# An antibody Fv on the strands of the chaperone NapD

The starting design was an antibody Fv that lay across the β-strands of its target, the bacterial chaperone NapD, mainly through its heavy-chain loops. All structures and outcomes described here were computed, and none has been verified by experiment.

Target sequence: MPIGGFVVHVVPGEKDKVLDSLASFSGLTIYGHDEKGHIIIVLDTNTSEEMEKIVDHITQIDGVINCDLAYLHGEDEVKKIEAGEYKPKIRFSRVKKDS

Starting design: VH: QVQLVQSGAEVKKPGASVKVSCKASGYIVDMNPHNWVRQAPGQGLEWMGWIIMDYGSTNYAQKVQGRVTMTADTSTSTAYMDLRSLRSDDTAVYYCARGDIYLGPHAILVWGQGTTVTVSS VL: DIVMTQTPLSLSVTPGQPASISCKSSQSLVDKKGNTLLYWYLQKPGQPPQLLIYKASNRLSGVPDRFSGSGSGTDFTLKISRVEAEDVGIYYCMQGLQLPLTFGQGTKVEIK

The predicted pose of the binder on its target:
Amino acid sequence: MPIGGFVVHVVPGEKDKVLDSLASFSGLTIYGHDEKGHIIIVLDTNTSEEMEKIVDHITQIDGVINCDLAYLHGEDEVKKIEAGEYKPKIRFSRVKKDS
Amino acid sequence: QVQLVQSGAEVKKPGASVKVSCKASGYIVDMNPHNWVRQAPGQGLEWMGWIIMDYGSTNYAQKVQGRVTMTADTSTSTAYMDLRSLRSDDTAVYYCARGDIYLGPHAILVWGQGTTVTVSS
Amino acid sequence: DIVMTQTPLSLSVTPGQPASISCKSSQSLVDKKGNTLLYWYLQKPGQPPQLLIYKASNRLSGVPDRFSGSGSGTDFTLKISRVEAEDVGIYYCMQGLQLPLTFGQGTKVEIK
């Protein structure tokens, strides 16, 4: 059961509309948002295919620029991706390293 | 396992401010929230808010909204909670506590040792 | 805000006997996915809280099997099958469904 952390990039004037739309998705938790057009969400879905469909729907919301994967839960899930056991269609973004 | 080490005890007068630090050992880049929870003497636990350190996104409990600021310095893996306009009923042990999204989006897993803040005239 | 109500607030138990703690929420803690977002913590004397049970019934790794959680919706129970001296402390339930996160009042467990 995949759990992923995503950053939804929105047009800042559209943020409240996008937040309202995001609240309708099953398995989606809004962690927060900022003044730079970022909405931080967690998706907890039954399958990777379900997660990909939700991400596709999110990218189609008016005001959404994109939806980037920032964190895939558990090192086990990352290891499965690297070993070819899990092949999501969603675009992966680099996990941010601190400095 | 991540450990959270907090700054030492503070004694303050009413109207002052306090800033409590919480340094994560073994820091990794992730989205797990860093919560602040306080416990007045002989009382239960009260959630004050959280910060998503890598993004600076915060959420504050209504009771402390306007008096609290939570910040982070990712270069030192340290979260901060600044509470202003202190009153005697702010006397409490203040805990930082890290979430773990694998256990649920709002789960709290790892707790710091606590920082005692005493507000007295 | 979701109100969490614990009973009893204090419990005195003979060593080796069972203990049961009730937690009730003011609304369902079941999310849209069917997860029950209820958590149990133990705060031993002089220590920070520690997680025992997540999602109502799952023991965290390292927690003894004498601890069990049950319930769904709004009515939850933590059971200790045989209370030991190390189980002394204050037990809190917490709802993790929505912000603000809220705790029950606590149940103090003592050995008599």
């Amino acid at each position: 059961m995949p759990i992923g952390g995503f950053v939804v990039h929105v047009v800042p004037g559209e943020k409240d509309k996008v937040l309202d739309s995001l609240a309708s998705f099953s398995g989606l938790t809004i962690y927060g948002h900022d003044e730079k057009g970022h909405i931080i969400i967690v998706l907890d879905t039954n399958t990777s295919e379900e997660m990909e469909k939700i991400v596709d729907h999110i990218t189609q919301i008016d005001g959404v620029i994109n939806c980037d994967l920032a964190y895939l839960h558990g090192e086990d899930e990352v290891k499965k991706i690297e070993a070819g056991e899990y092949k999501p269609k969603i675009r992966f973004s680099r996990v941010k390293k601190d400095s | 396992q991540v450990q959270l080490v907090q700054s030492g005890a503070e004694v303050k007068k009413p109207g002052a401010s306090v800033k409590v630090s919480c340094k994560a050992s073994g820091y990794i880049v992730d989205m797990n929230p860093h919560n602040w929870v306080r416990q007045a003497p002989g009382q239960g636990l009260e959630w004050m808010g959280w910060i998503i350190m890598d993004y600076g996104s915060t959420n504050y409990a209504q009771k402390v909204q306007g008096r609290v600021t939570m910040t982070a310095d990712t270069s030192t893996s340290t979260a901060y909670m600044d509470l202003r306009s202190l009153r005697s009923d702010d006397t409490a042990v203040y805990y930082c506590a890290r979430g773990d999204i694998y256990l649920g989006p709002h789960a709290i897993l790892v707790w710091g040792q606590g920082t005692t803040v005493t507000v007295s005239s | 805000d979701i109100v969490m109500t614990q009973t009893p607030l204090s419990l005195s138990v003979t060593p080796g006997q069972p203990a049961s703690i009730s937690c009730k929420s003011s609304q369902s803690l079941v999310d849209k996915k069917g997860n029950t977002l209820l958590y149990w913590y133990l705060q031993k004397p002089g220590q920070p809280p520690q997680l025992l049970i997540y999602k109502a019934s799952n023991r965290l790794s390292g927690v003894p099997d004498r601890f069990s959680g049950s319930g769904s919706g709004t009515d939850f129970t933590l059971k200790i099958s045989r209370v030991e001296a190390e189980d002394v402390g204050i037990y809190y339930c917490m709802q993790g469904l929505q912000l603000p996160l809220t705790f029950g009042q606590g149940t103090k467990v003592e050995i008599k």

Residues are numbered sequentially along each chain, without an antibody numbering scheme. Target Y31 was surrounded by heavy-chain P33, W50, I52, I101 and P105. Heavy-chain M31 and Y55 shared target I40, while heavy-chain D30 and Y102 rested on target Y71 and H73, respectively. Light-chain K32 hydrogen-bonded to the backbone of target A23, and light-chain K33 formed a salt bridge with target D44.

Each trial was made on, and compared with, the best design so far, called the parent.

## Around target Y31 and I40

Introduced into CDR-H2 in trial 1, heavy-chain W50M left the predicted affinity about the same. Methionine lay against target Y31 as tryptophan had, while heavy-chain S57 gained contact with target G32 and heavy-chain H106 with target Y31. The large indole ring appeared replaceable, but the change was not kept.

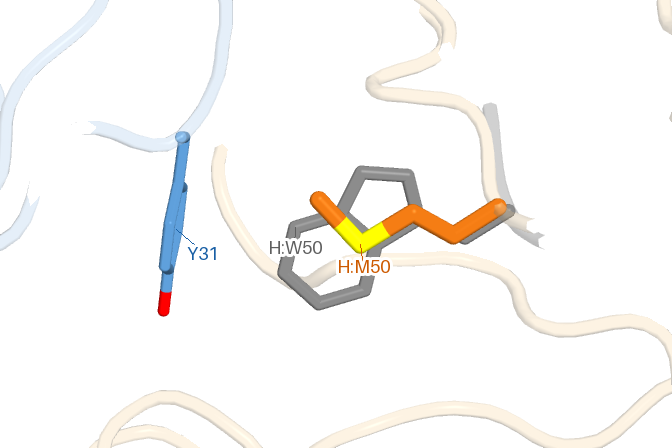
Heavy-chain W50M beside target Y31, with the old side chain in gray, the new one in orange and the target's residues in blue. These views use one predicted model apiece and draw its polar contacts as dashes; the text goes by what most predictions agree on, which may be fewer bonds.

In trial 2, the modeled complex suggested that heavy-chain W50F did not appreciably alter binding. Phenylalanine also met target Y31. The pose shifted, bringing heavy-chain H106 onto that tyrosine and taking heavy-chain M31 off target Y71, and the starting design remained the parent.

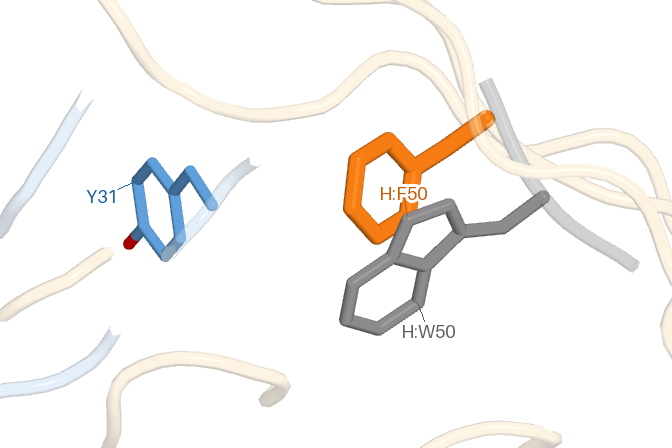
Heavy-chain W50F next to target Y31.

With heavy-chain M31Q engineered into CDR-H1 in trial 3, the Fv was predicted to be a looser partner. Methionine had rested on target G5, I40 and Y71, a largely nonpolar patch that probably suited a polar amide poorly. The variant could not be placed reliably, so its own contacts were unknown, and it was dropped.

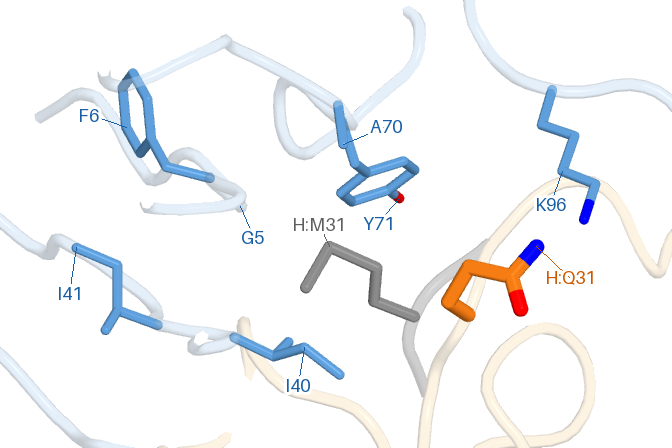
Heavy-chain M31Q laid onto the parent's pose, among target residues including G5, I40, A70 and Y71.

Placed in CDR-H3 in trial 4, heavy-chain P105V roughly conserved the computed affinity. Proline had touched target T29 and Y31, whereas valine touched T29 and V42, and the backbone hydrogen bond to target Y31 survived. Light-chain K33 also reached target G27. Another compact, nonpolar residue thus seemed able to stand in for proline, though the parent was retained.

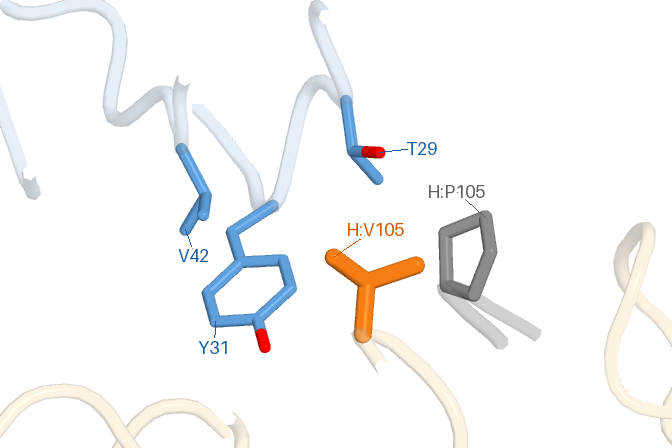
Heavy-chain P105V with target T29, Y31 and V42.

The model in trial 5 indicated that heavy-chain W50D left binding much as it was. The pose moved, and aspartate made no lasting contact with the target. Since even giving up the contact with target Y31 carried no evident cost, this position probably contributed little. The parent kept its tryptophan.

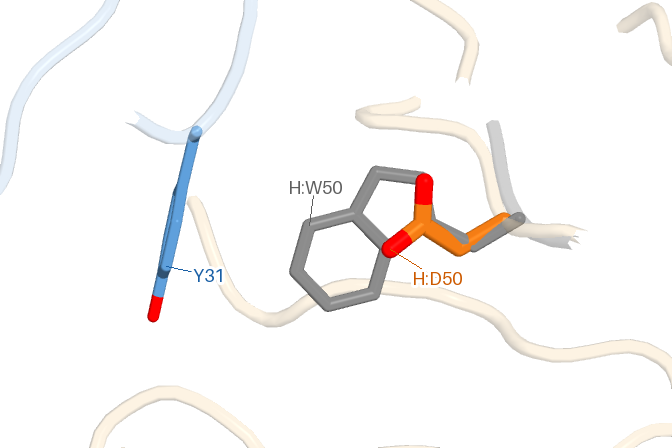
Heavy-chain W50D and target Y31.

Carrying heavy-chain Y55V in trial 6, the Fv was expected to hold NapD more loosely. The CDR-H2 tyrosine had covered target V7 and I40, and valine may have been too short to do the same. No dependable pose emerged to support that reading, and the change was set aside.

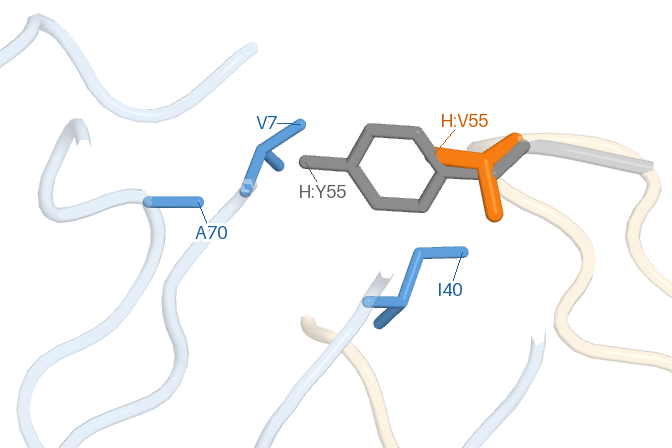
Heavy-chain Y55V laid onto the parent's pose, near target V7, I40 and A70.

## The flanks of CDR-H1 and CDR-H2

Introduced in trial 7, heavy-chain Y27A gave a predicted affinity close to the parent's. Neither tyrosine nor alanine at this CDR-H1 position engaged the target steadily, which probably explained why the ring could be removed. The change was not carried forward.

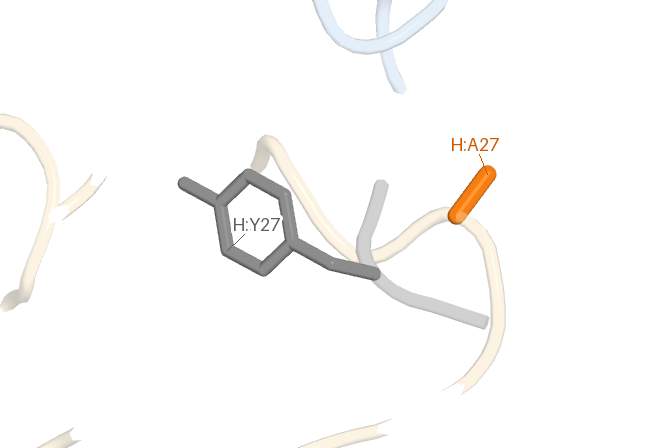
Heavy-chain Y27A, with the parent laid onto the new pose and no target residue near enough to draw.

In trial 8, the modeled complex suggested that heavy-chain S57I tightened binding. The CDR-H2 serine had only grazed target Y31, G32, H33 and I40, but isoleucine settled against G32, H33 and I40. The larger, nonpolar side chain probably filled space that serine had left open, shielding more surface from water. This variant became the parent.

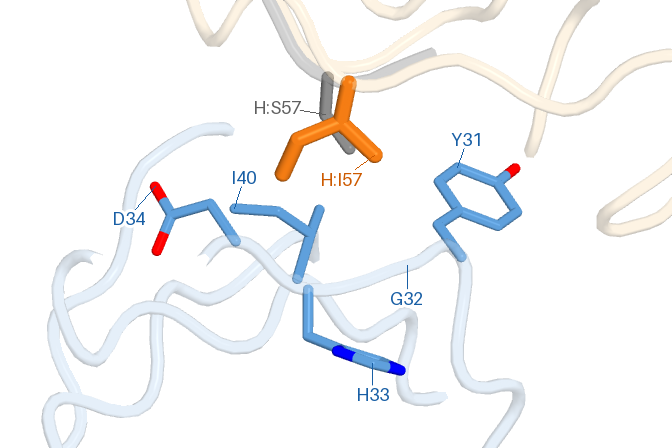
Heavy-chain S57I with target Y31, G32, H33, D34 and I40.

## CDR-H3 at target T29

With heavy-chain P105E built in for trial 9, NapD was predicted to find the Fv a looser partner. Glutamate still lay against target T29 and Y31 and formed a hydrogen bond to T29, but the backbone hydrogen bond to Y31 disappeared. The new bond may not have repaid that loss and the cost of partly burying a charge. Proline stayed.

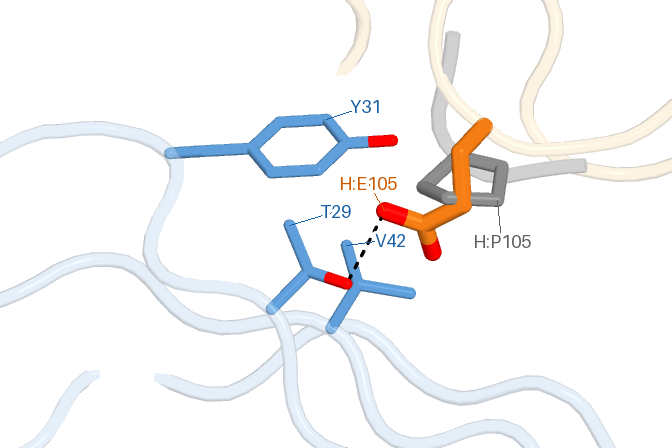
Heavy-chain P105E beside target T29, Y31 and V42.

Introduced one position along in trial 10, heavy-chain H106F improved the computed affinity. Histidine had scarcely reached target T29, whereas phenylalanine, in a shifted pose, pressed against both T29 and Y31. Its ring sheds water more readily than histidine's and probably better suited the threonine methyl group and the tyrosine ring. The parent now carried heavy-chain S57I/H106F.

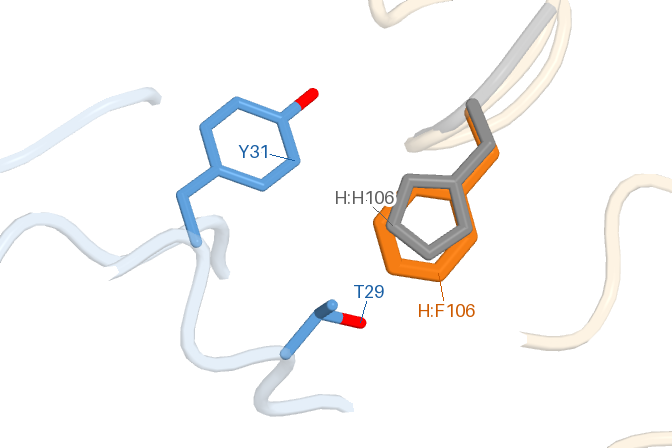
Heavy-chain H106F with target T29 and Y31.

## CDR-H1 and CDR-H2 across the strands

Modeling in trial 11 suggested that heavy-chain Y55S loosened binding. In this parent the tyrosine spanned target V7, H38 and I40, while serine merely brushed I40. As the pose shifted, heavy-chain M31 gained contact with target Y71 and heavy-chain I101 lost target V42. Loss of the ring's broad packing was the likely cause, and the change was discarded.

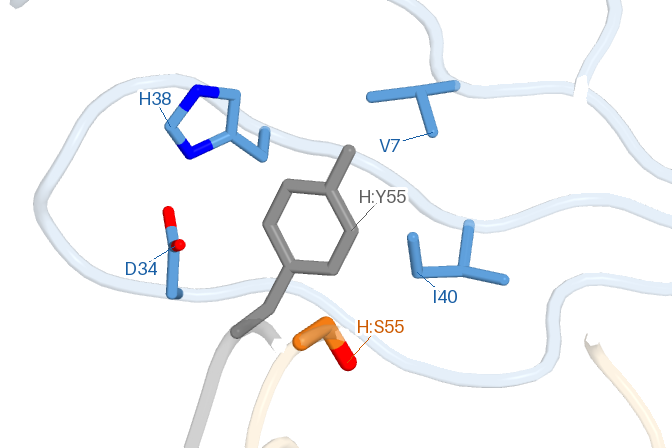
Heavy-chain Y55S near target V7, D34, H38 and I40.

With heavy-chain M31I engineered in for trial 12, the Fv was predicted to be a tighter partner. Methionine had touched target G5, F6, V7, I40 and A70, and isoleucine kept G5, I40 and A70. The pose moved, and light-chain K33 lost a hydrogen bond to the backbone of target D44. These losses did not explain the gain, although a nonpolar side chain less flexible than methionine may cost less to hold in place. The change joined the parent.

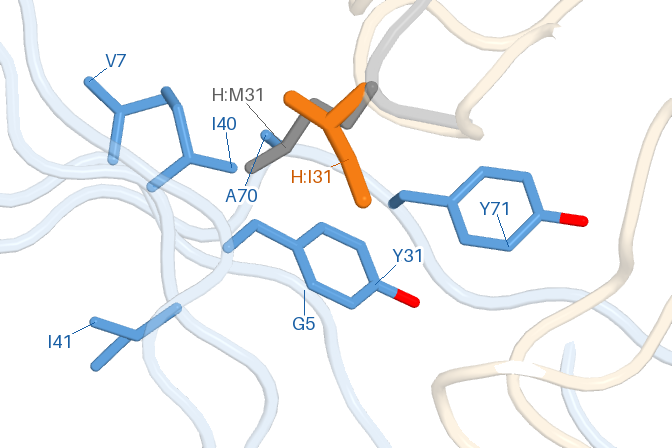
Heavy-chain M31I among target residues including G5, V7, Y31, I40 and A70.

Introduced in trial 13, heavy-chain Y55K compromised the predicted affinity. Lysine reached target H38 and I40, as tyrosine had, but missed V7. A flexible, charged chain seemed a poor substitute for a flat ring on this partly nonpolar surface, and the parent stood.

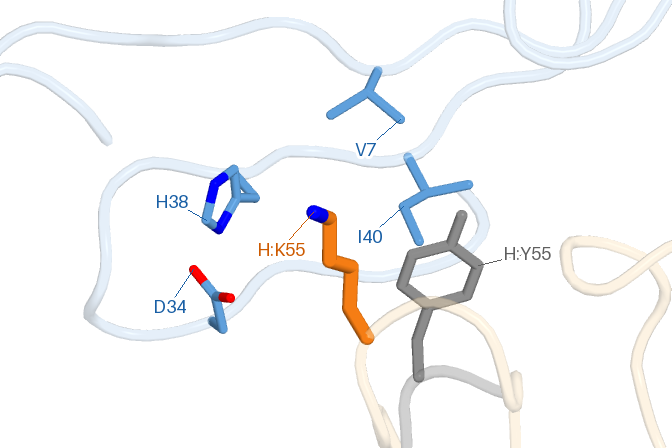
Heavy-chain Y55K with target V7, D34, H38 and I40.

In trial 14, the modeled complex suggested that heavy-chain V29S strengthened binding. The CDR-H1 valine had leaned on target Y71, whereas serine had no persistent target contact, so the contacts did not account for the result. The pose shifted, and the smaller residue may have let the loop settle differently. This variant became the parent.

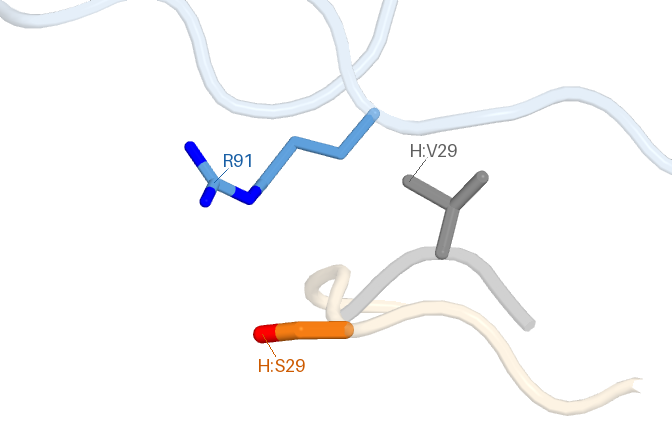
Heavy-chain V29S and target R91, with the parent laid onto the new pose.

Given heavy-chain Y55T in trial 15, the Fv was expected to be a far looser partner. Of the tyrosine's contacts with target V7, H38 and I40, threonine retained only I40. In the altered pose, heavy-chain I31 lost target A70 and heavy-chain I101 lost target G4, although light-chain K32 gained a hydrogen bond to the backbone of target A23. Removing the ring appeared to disturb packing beyond its own loop, and the change was rejected.

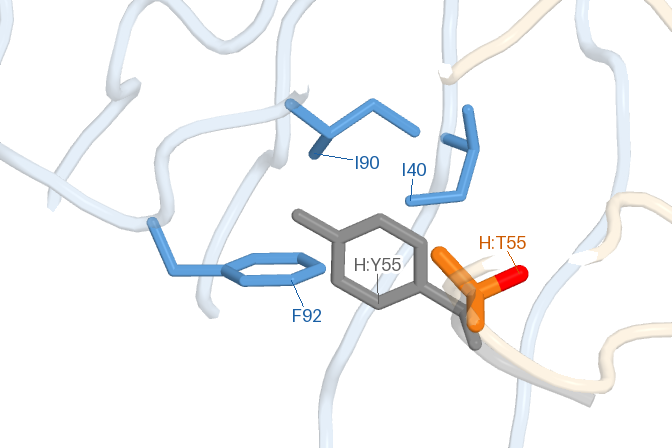
Heavy-chain Y55T with target I40, I90 and F92, the parent being laid onto the new pose.

## The interface as a whole

The best design overall carried heavy-chain V29S/M31I/S57I/H106F. It was predicted to bind far better than the starting design, and its interface was modeled with confidence.

Final design: VH: QVQLVQSGAEVKKPGASVKVSCKASGYISDINPHNWVRQAPGQGLEWMGWIIMDYGITNYAQKVQGRVTMTADTSTSTAYMDLRSLRSDDTAVYYCARGDIYLGPFAILVWGQGTTVTVSS VL: DIVMTQTPLSLSVTPGQPASISCKSSQSLVDKKGNTLLYWYLQKPGQPPQLLIYKASNRLSGVPDRFSGSGSGTDFTLKISRVEAEDVGIYYCMQGLQLPLTFGQGTKVEIK

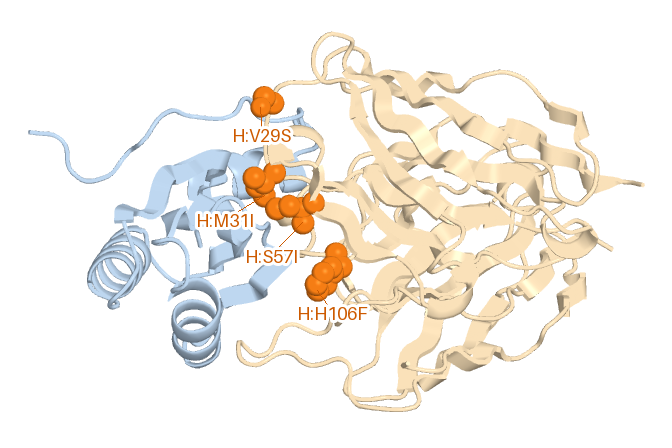
The whole final complex, with the target in pale blue, the binder in pale orange and the side chains that differ from the start as orange spheres.

The predictions favored a binder that covered the strands around target Y31 and I40 with nonpolar and aromatic side chains. Near target I40, this meant isoleucine at heavy-chain positions 31 and 57, together with heavy-chain Y55 stretching across to target V7 and H38. At target T29 and Y31, it meant phenylalanine at heavy-chain 106 and a compact proline or valine at heavy-chain 105 that preserved the backbone hydrogen bond. Heavy-chain I101 also packed broadly, and light-chain K33 and N35 hydrogen-bonded to target N46 and D44, respectively, but no trial tested those positions.

Heavy-chain positions 27 and 50 tolerated the changes tried, and serine was preferred to valine at heavy-chain 29 for reasons that remained unclear. The predictions disfavored a polar amide at heavy-chain 31, an acidic side chain at heavy-chain 105, and every tested replacement of the heavy-chain Y55 ring, whether small, branched or charged.